# Reading a minibinder interface on a bacterial monooxygenase

The target, a bacterial antibiotic biosynthesis monooxygenase: MAEVNRLDWHIAPLRADRWLDLWEPAAAKMPAYGAKSWSLTRGVDDPLAFQQTSVWEQRSDFERYWFSEEIGAARTAIIDLYDKPLLPTWHTLLVAE

The starting design, a 70-residue minibinder: MTKREKEIVEKILLILRYAKSEANNAIKYYSERIKEAKSGEEKIKIAEKLVSALEQVAKIFAKNKEKALQ

The target site has a helical part, including Glu63, Trp66, Phe67, Gly72, Arg75, Thr76, Ile79 and Asp80, and a largely hydrophobic loop carrying Tyr82, Pro85, Leu86, Leu87 and Pro88. Binder helix 1 runs across both parts, while helix 2 rests on the loop.

All structures and binding effects here are computed, not measured. Each mutant is built on and compared with the reference, the best design so far, which is initially the starting design. Substitutions always refer to the binder.

## 1. Positions 14, 17 and 49

Binding under Leu14→Met/Arg17→Gly/Lys49→Leu is predicted to be severely impaired. No reliable pose emerges. Binder Leu14 and Lys49 only graze the target, but Arg17 forms a salt bridge with target Glu63 and lies against Phe67. Glycine can do neither and tends to weaken helices, making it the likeliest cause.

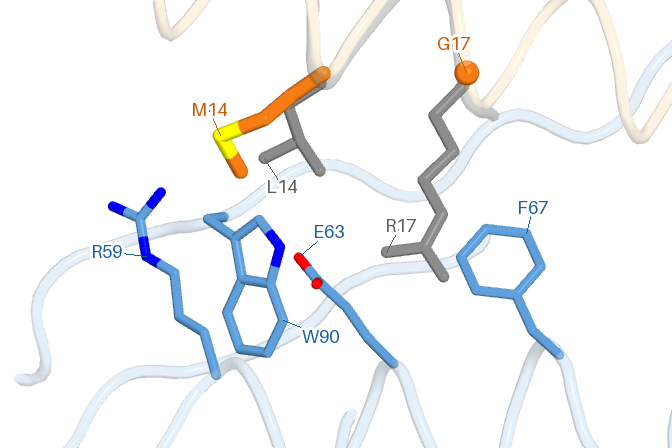
Leu14→Met/Arg17→Gly on the reference pose near target Glu63, Phe67 and Trp90, with old side chains gray, new ones orange and target residues blue. Only one of the repeated predictions is pictured each time, with dashes for its possible hydrogen bonds; only those that persist from model to model count as bonds in the text.

## 2. Positions 22, 25 and 53

When Glu22→Lys/Asn25→Glu/Ala53→Ile is modeled, the complex is destabilized. Binder Lys22 still reaches the target loop but lacks glutamate's hydrogen bonds to Tyr82 and the Leu86 backbone, bonding to the Pro85 backbone instead. Binder Glu25 trades a hydrogen bond with target Thr76 for a salt bridge with Arg75, and Ile53 finds no lasting partner. Binder Lys28 and Tyr29 also leave Thr76, so the new salt bridge apparently fails to cover the losses.

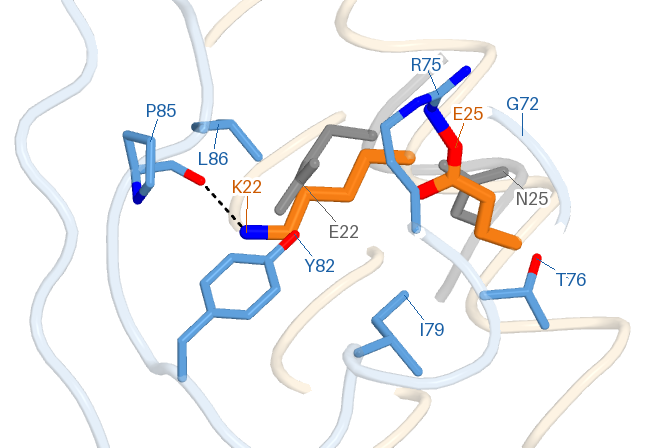
Glu22→Lys/Asn25→Glu with target Arg75, Thr76, Tyr82, Pro85 and Leu86.

## 3. Positions 25 and 57

Basically, Asn25→Ser/Val57→His pushes predicted binding sharply downward. The binder cannot be placed with confidence. Serine may be too short to reach target Thr76 as asparagine does, and histidine brings a larger, polar ring to where Val57 sits against target Pro85.

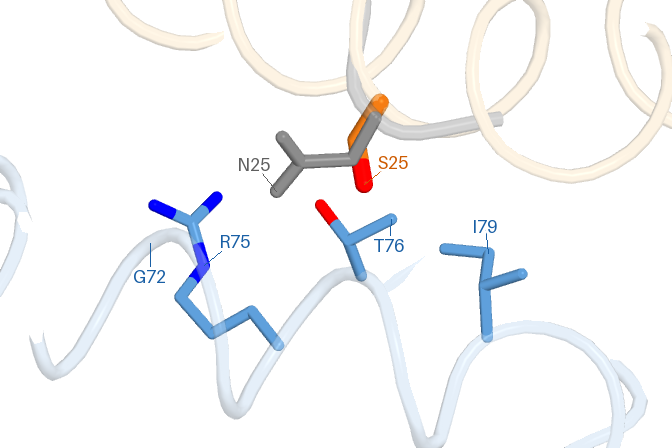
Asn25→Ser on the reference pose near target Arg75 and Thr76.

## 4. Positions 28, 29 and 30

For Lys28→Met/Tyr29→Lys/Tyr30→His, the prediction is a binder likely much looser than the reference. Its placement is uncertain. In the reference, Lys28 touches target Thr76, Tyr29 covers Thr76, Ile79 and Asp80, and Tyr30 hydrogen-bonds to Asp80. A flexible lysine at 29 probably replaces a flat ring poorly, though the whole patch changes at once.

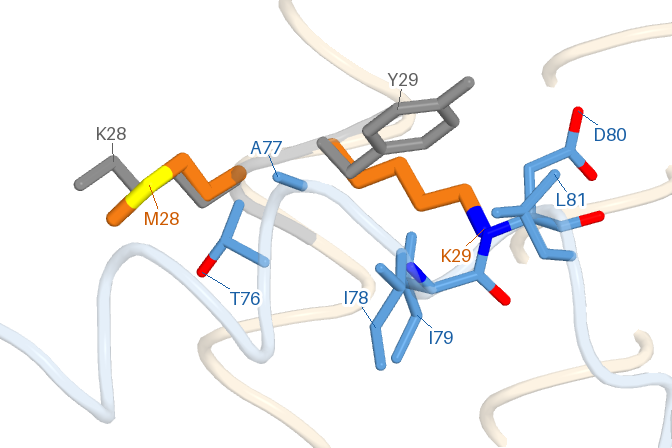
Lys28→Met/Tyr29→Lys on the reference pose near target Thr76, Ile79 and Asp80.

## 5. Positions 15, 49 and 60

The Ile15→Leu/Lys49→Leu/Ile60→Met mutant is predicted to lose much of its affinity. No dependable complex is found. Binder Ile60, on helix 2, lies against target Pro85 and Leu87, while Ile15 and Lys49 are peripheral. The substitutions at 15 and 60 are conservative, and the contacts do not explain so large a loss.

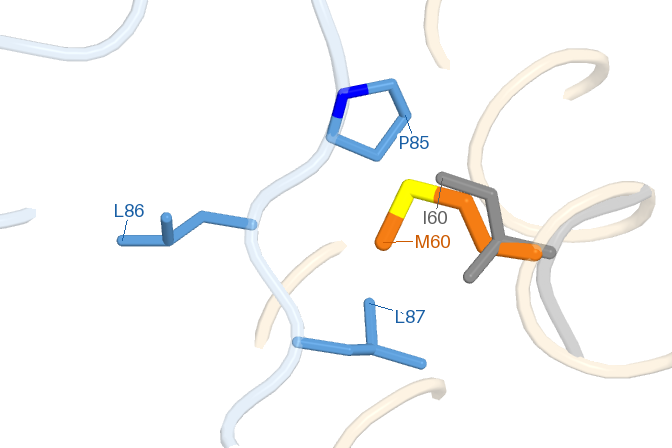
Ile60→Met on the reference pose near target Pro85, Leu86 and Leu87.

## 6. Positions 14, 18 and 22

Should Leu14→Phe/Tyr18→Lys/Glu22→Gln be made, recognition of the target is expected to deteriorate badly. The pose is unresolved. Binder Tyr18 normally nestles among target Phe62, Trp66, Phe67 and Pro88, a nonpolar setting that should suit a charged lysine poorly. Gln22 also removes the charge from a residue that grips the target loop.

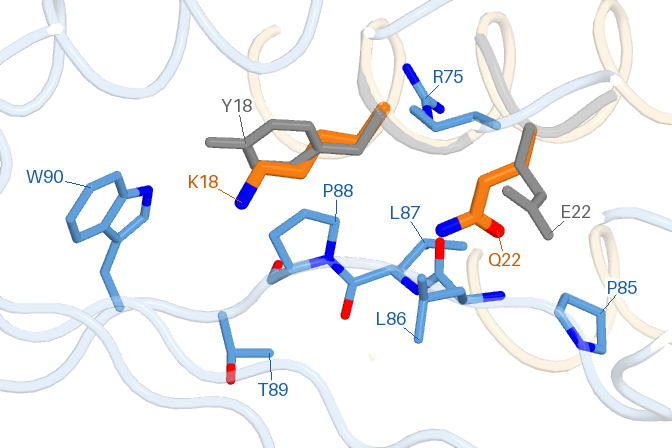
Tyr18→Lys/Glu22→Gln on the reference pose near target Arg75, Leu86, Pro88 and Trp90.

## 7. Positions 29 and 60

Binding under Tyr29→Phe/Ile60→Met is predicted to be improved. Binder Phe29 covers target Thr76, Ile79 and Asp80 as tyrosine does, so the hydroxyl appears dispensable. Met60 keeps target Pro85 and Leu87, and its flexible chain may fit them better. Binder Tyr30 actually loses its hold on Asp80, so the contacts do not account for the gain. Since Met60 is tolerated here, it seems unlikely to explain mutant 5 by itself. Both substitutions are carried forward in the new reference.

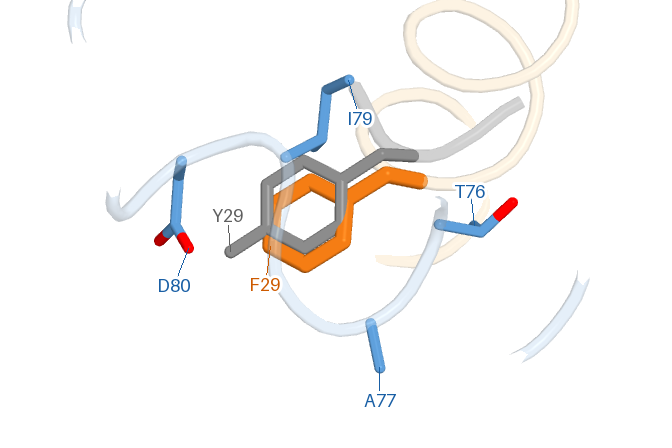
Tyr29→Phe with target Thr76, Ile79 and Asp80.

## 8. Positions 17 and 26

When Arg17→Tyr/Ala26→Leu is modeled, the complex is strongly destabilized. Binder Tyr17 still lies on target Phe67 but cannot form the salt bridge with Glu63. Leu26 makes fuller contact with target Ile79, yet binder Asn25, Lys28 and Phe29 all let go of Thr76. Both changes plausibly carry a cost.

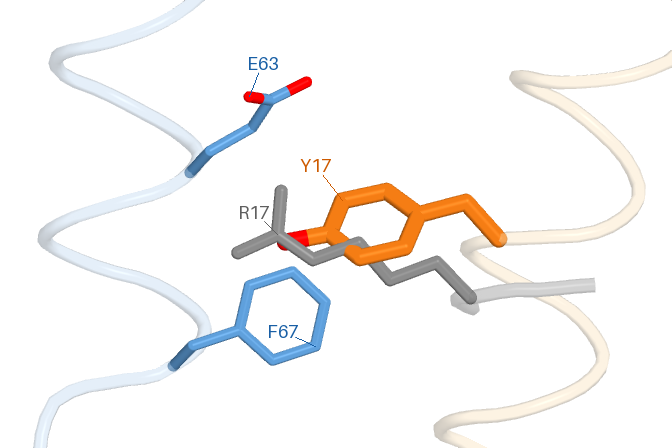
Arg17→Tyr with target Glu63 and Phe67.

## 9. Positions 17, 56 and 60

Basically, Arg17→Pro/Gln56→Asn/Met60→Gln drives predicted binding far downward. Proline gives up the salt bridge to target Glu63, hardly reaches Phe67 and may distort helix 1. The shorter Asn56 loses a hydrogen bond to the target Asp83 backbone, and Gln60 sets a polar amide against Pro85 and Leu87. Binder Tyr18 also loses its bond to target Trp90.

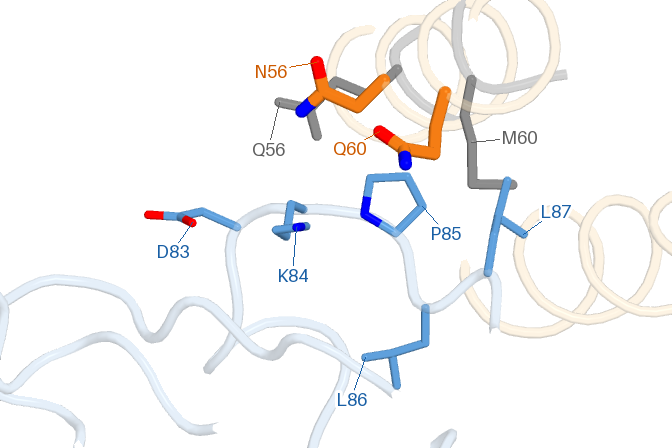
Gln56→Asn/Met60→Gln with target Asp83, Pro85 and Leu87.

## 10. Positions 26 and 30

For Ala26→Leu/Tyr30→Phe, the prediction is a binder likely looser than the reference. Binder Phe30 has no persistent contact, while Leu26 again presses on target Ile79. The same Thr76 contacts vanish as in mutant 8, which suggests that the shared leucine wedges this part of helix 1 away. With Arg17 intact the loss is smaller, consistent with a useful salt bridge.

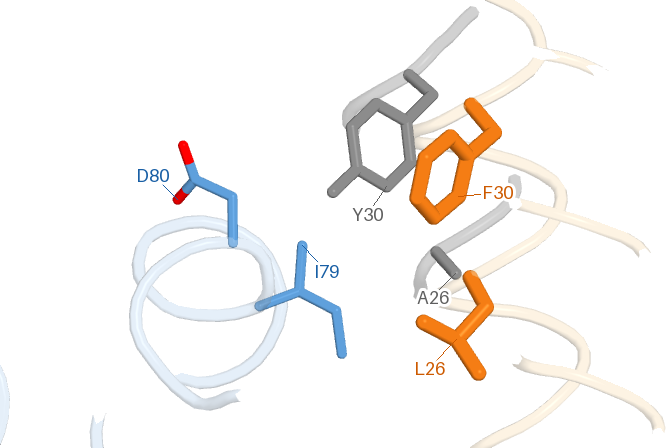
Ala26→Leu/Tyr30→Phe with target Ile79 and Asp80.

## 11. Positions 14, 25 and 60

The Leu14→Lys/Asn25→Met/Met60→Arg mutant suffers a large predicted loss of affinity. No convincing pose appears. Methionine is a poor substitute for asparagine as a hydrogen-bond partner for target Thr76, and arginine brings a charge to the nonpolar Pro85 and Leu87. Either could outweigh the change at peripheral position 14.

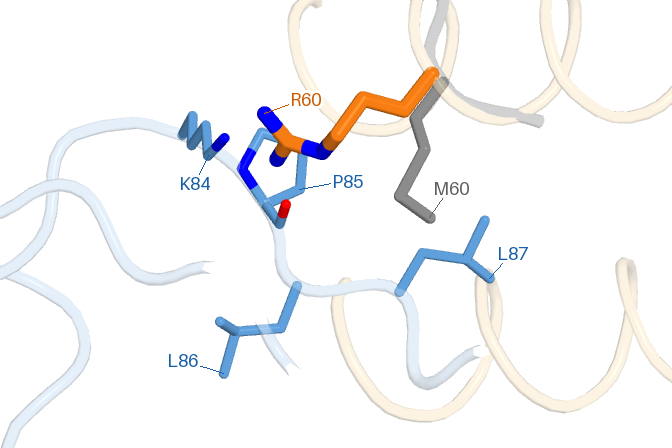
Met60→Arg on the reference pose near target Pro85, Leu86 and Leu87.

## 12. Positions 18, 25 and 60

Should Tyr18→Trp/Asn25→Tyr/Met60→Phe be made, recognition is expected to deteriorate severely. The binder finds no well-defined position. Each substitution enlarges a side chain already in contact: 18 with target Trp66, Phe67, Leu87 and Pro88, 25 with Thr76, and 60 with Pro85 and Leu87. Crowding is a reasonable inference.

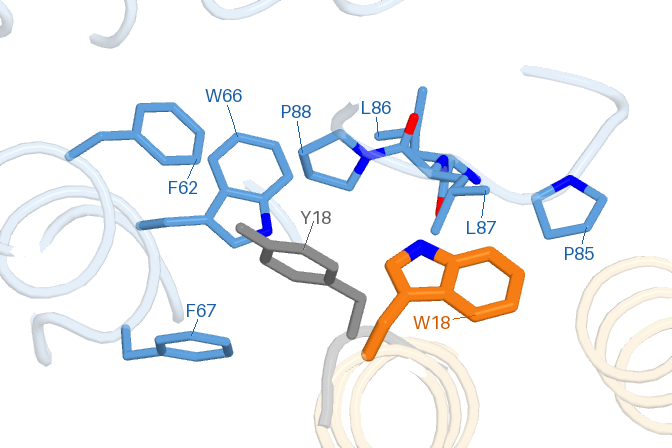
Tyr18→Trp on the reference pose near target Trp66, Phe67, Leu87 and Pro88.

## 13. Positions 22, 28 and 30

Binding under Glu22→Lys/Lys28→Tyr/Tyr30→Ile is predicted to be greatly impaired. There is no trustworthy pose to inspect. In this reference, binder Glu22 forms a salt bridge with target Arg75 and a hydrogen bond with Tyr82. Lysine would turn that attraction to Arg75 into repulsion, although the changes beside target Thr76 and Asp80 may also contribute.

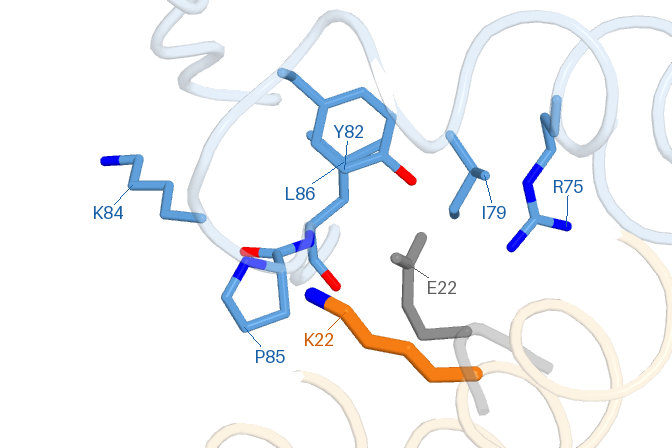
Glu22→Lys on the reference pose near target Arg75, Tyr82 and Leu86.

## 14. Positions 21, 25 and 64

When Ser21→Asn/Asn25→Leu/Asn64→Lys is modeled, the complex is heavily destabilized. Its geometry remains undetermined. The small binder Ser21 fits against target Phe67 while bonding to Arg75, and asparagine may not have room. Leu25 cannot hydrogen-bond to target Thr76, and Lys64 adds charge beside target Leu87.

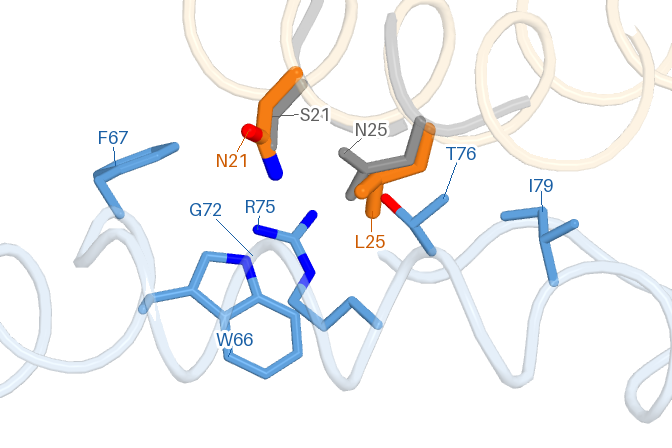
Ser21→Asn/Asn25→Leu on the reference pose near target Phe67, Arg75 and Thr76.

## 15. Positions 14, 15 and 18

Basically, Leu14→Val/Ile15→Met/Tyr18→Trp pushes predicted binding steeply downward. The modeled placement is unreliable. Binder positions 14 and 15 only brush the target, so suspicion falls on Trp18, shared with mutant 12. Its double ring may be too large for the space by target Trp66, Phe67 and Pro88.

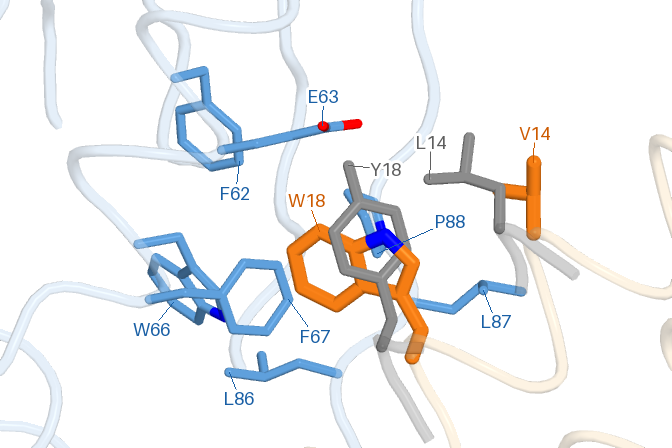
Leu14→Val/Tyr18→Trp with target Glu63, Trp66, Phe67 and Pro88.

## 16. Positions 30, 56 and 60

For Tyr30→Phe/Gln56→Ser/Met60→Ile, the prediction is a binder likely looser than the reference. Binder Phe30 makes no lasting contact, and Ser56 stays on target Pro85 but loses the hydrogen bond to the Asp83 backbone. Ile60 restores the starting residue against Pro85 and Leu87. Nothing new appears to compensate for the missing bond.

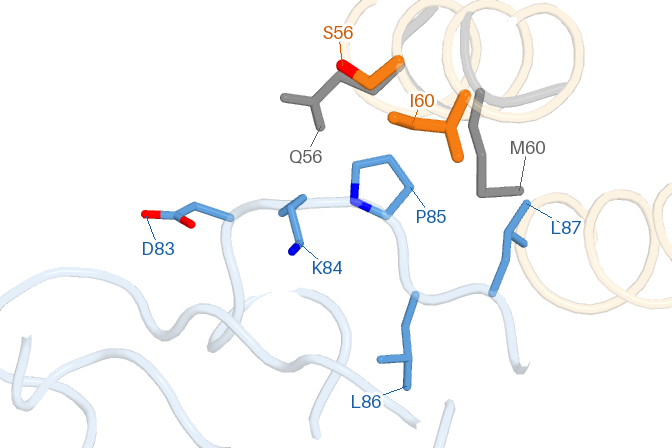
Gln56→Ser/Met60→Ile with target Asp83, Pro85 and Leu87.

## 17. Positions 30, 53 and 56

The Tyr30→Phe/Ala53→Phe/Gln56→Ser mutant is predicted to gain affinity. Where alanine makes no steady contact, binder Phe53 reaches from helix 2 to target Ile79, Tyr82 and Pro85, a nonpolar patch well suited to a ring. Binder Phe30 now touches target Asp80, and Met60 extends to Leu86. Ser56 again lacks the bond to target Asp83, and Tyr18 loses its bond to Trp90.

Phe53 is the natural explanation, but it is not isolated, because mutant 16 also differs at position 60. All three substitutions enter the new reference.

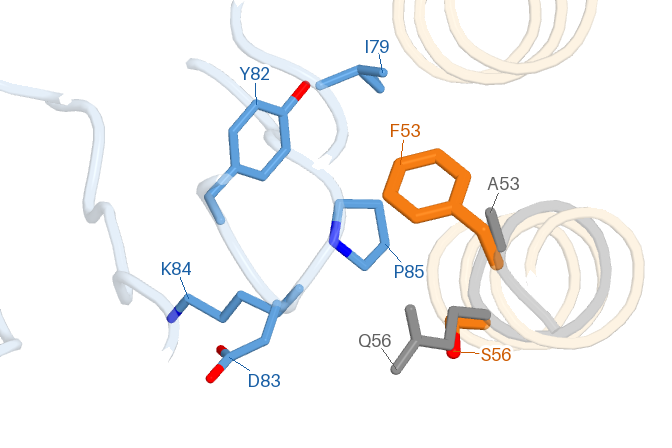
Ala53→Phe/Gln56→Ser with target Ile79, Tyr82, Asp83 and Pro85.

## 18. Positions 25 and 64

Should Asn25→Leu/Asn64→Gln be made, recognition is expected to deteriorate sharply. The binder shifts on the target. Leu25 loses target Thr76 and merely skims Phe67, while Gln64 leaves Leu87 for Asp83 and Lys84, bonding to the latter's backbone. Binder Tyr18, Glu22 and Lys28 lose contact with target Phe62, Pro85 and Thr76, respectively. A polar residue at 25 may help hold the helix in register.

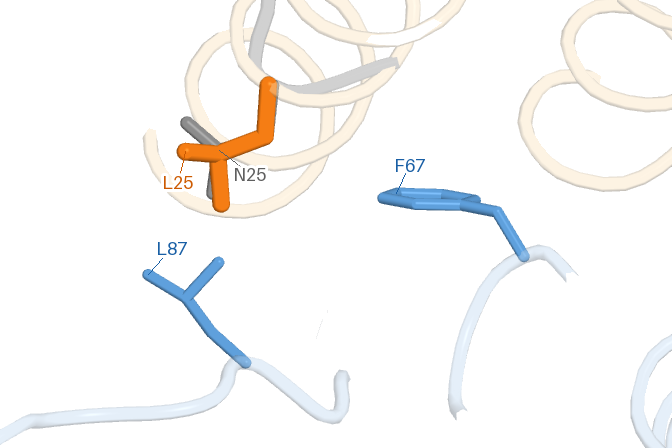
Asn25→Leu with target Phe67 and Leu87, the reference binder laid onto the new pose.

## 19. Positions 14, 25 and 29

Binding under Leu14→Asn/Asn25→His/Phe29→His is predicted to be improved. Binder His25 keeps the hydrogen bond to target Thr76, adds one to the Gly72 backbone and rests against Gly72 and Arg75. His29 still covers target Thr76, Ile79 and Asp80 and now bonds to the Thr76 backbone. Asn14 remains peripheral, and Tyr18 loses target Phe62.

Histidine combines a compact ring with hydrogen-bonding nitrogens, which probably suits this partly polar helix surface, though no substitution is tested alone. All three are kept.

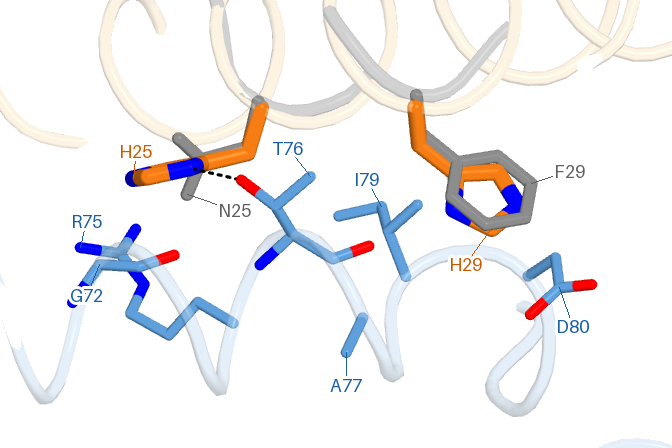
Asn25→His/Phe29→His with target Gly72, Arg75, Thr76, Ile79 and Asp80.

## The resulting design

The best design overall is mutant 19: MTKREKEIVEKILNILRYAKSEANHAIKHFSERIKEAKSGEEKIKIAEKLVSFLESVAKMFAKNKEKALQ

It differs from the start by Leu14→Asn/Asn25→His/Tyr29→His/Tyr30→Phe/Ala53→Phe/Gln56→Ser/Ile60→Met. It is predicted to bind far better than the starting design, and its interface is modeled with confidence.

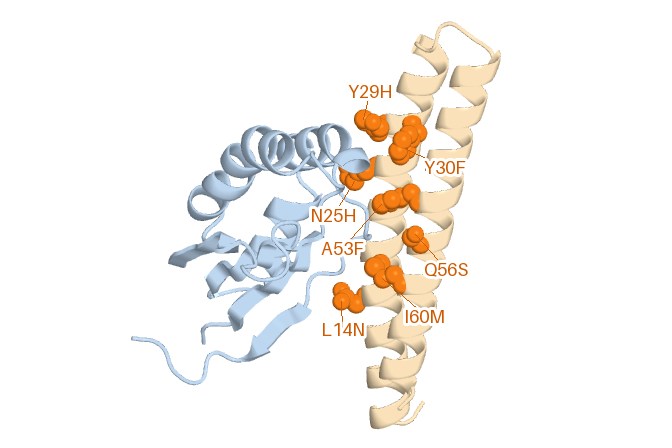
The final complex, with the target pale blue, the binder pale orange and side chains that differ from the start as orange spheres.

## What this target wants from a binder

On helix 1, the predictions favor keeping Arg17 for target Glu63 and Phe67, Tyr18 for the nonpolar pocket by Trp66 and Pro88, a small Ser21 for Phe67 and Arg75, and an acidic Glu22 for Arg75, Tyr82 and the Leu86 backbone. Further along, they favor a hydrogen-bonding residue at 25 that reaches target Thr76 and a ring at 29, with histidine at both in the best design. Binder Lys28 supports the Thr76 contact, while Phe30 touches target Asp80 and Arg33 forms a salt bridge with it.

On helix 2, they favor nonpolar cover for target Ile79, Tyr82 and Pro85 through Leu87, supplied by Phe53, Val57 and Met60 and flanked by Ser56 and Asn64. Hydrogen bonds to target Trp90 and Asp83 appear expendable.

The predictions disfavor replacing binder Arg17, lysine or tryptophan at 18, a positive charge at 22, leucine or methionine at 25, leucine at 26, and glutamine, arginine or phenylalanine at 60. Because every mutant combines substitutions, each of these preferences remains an inference.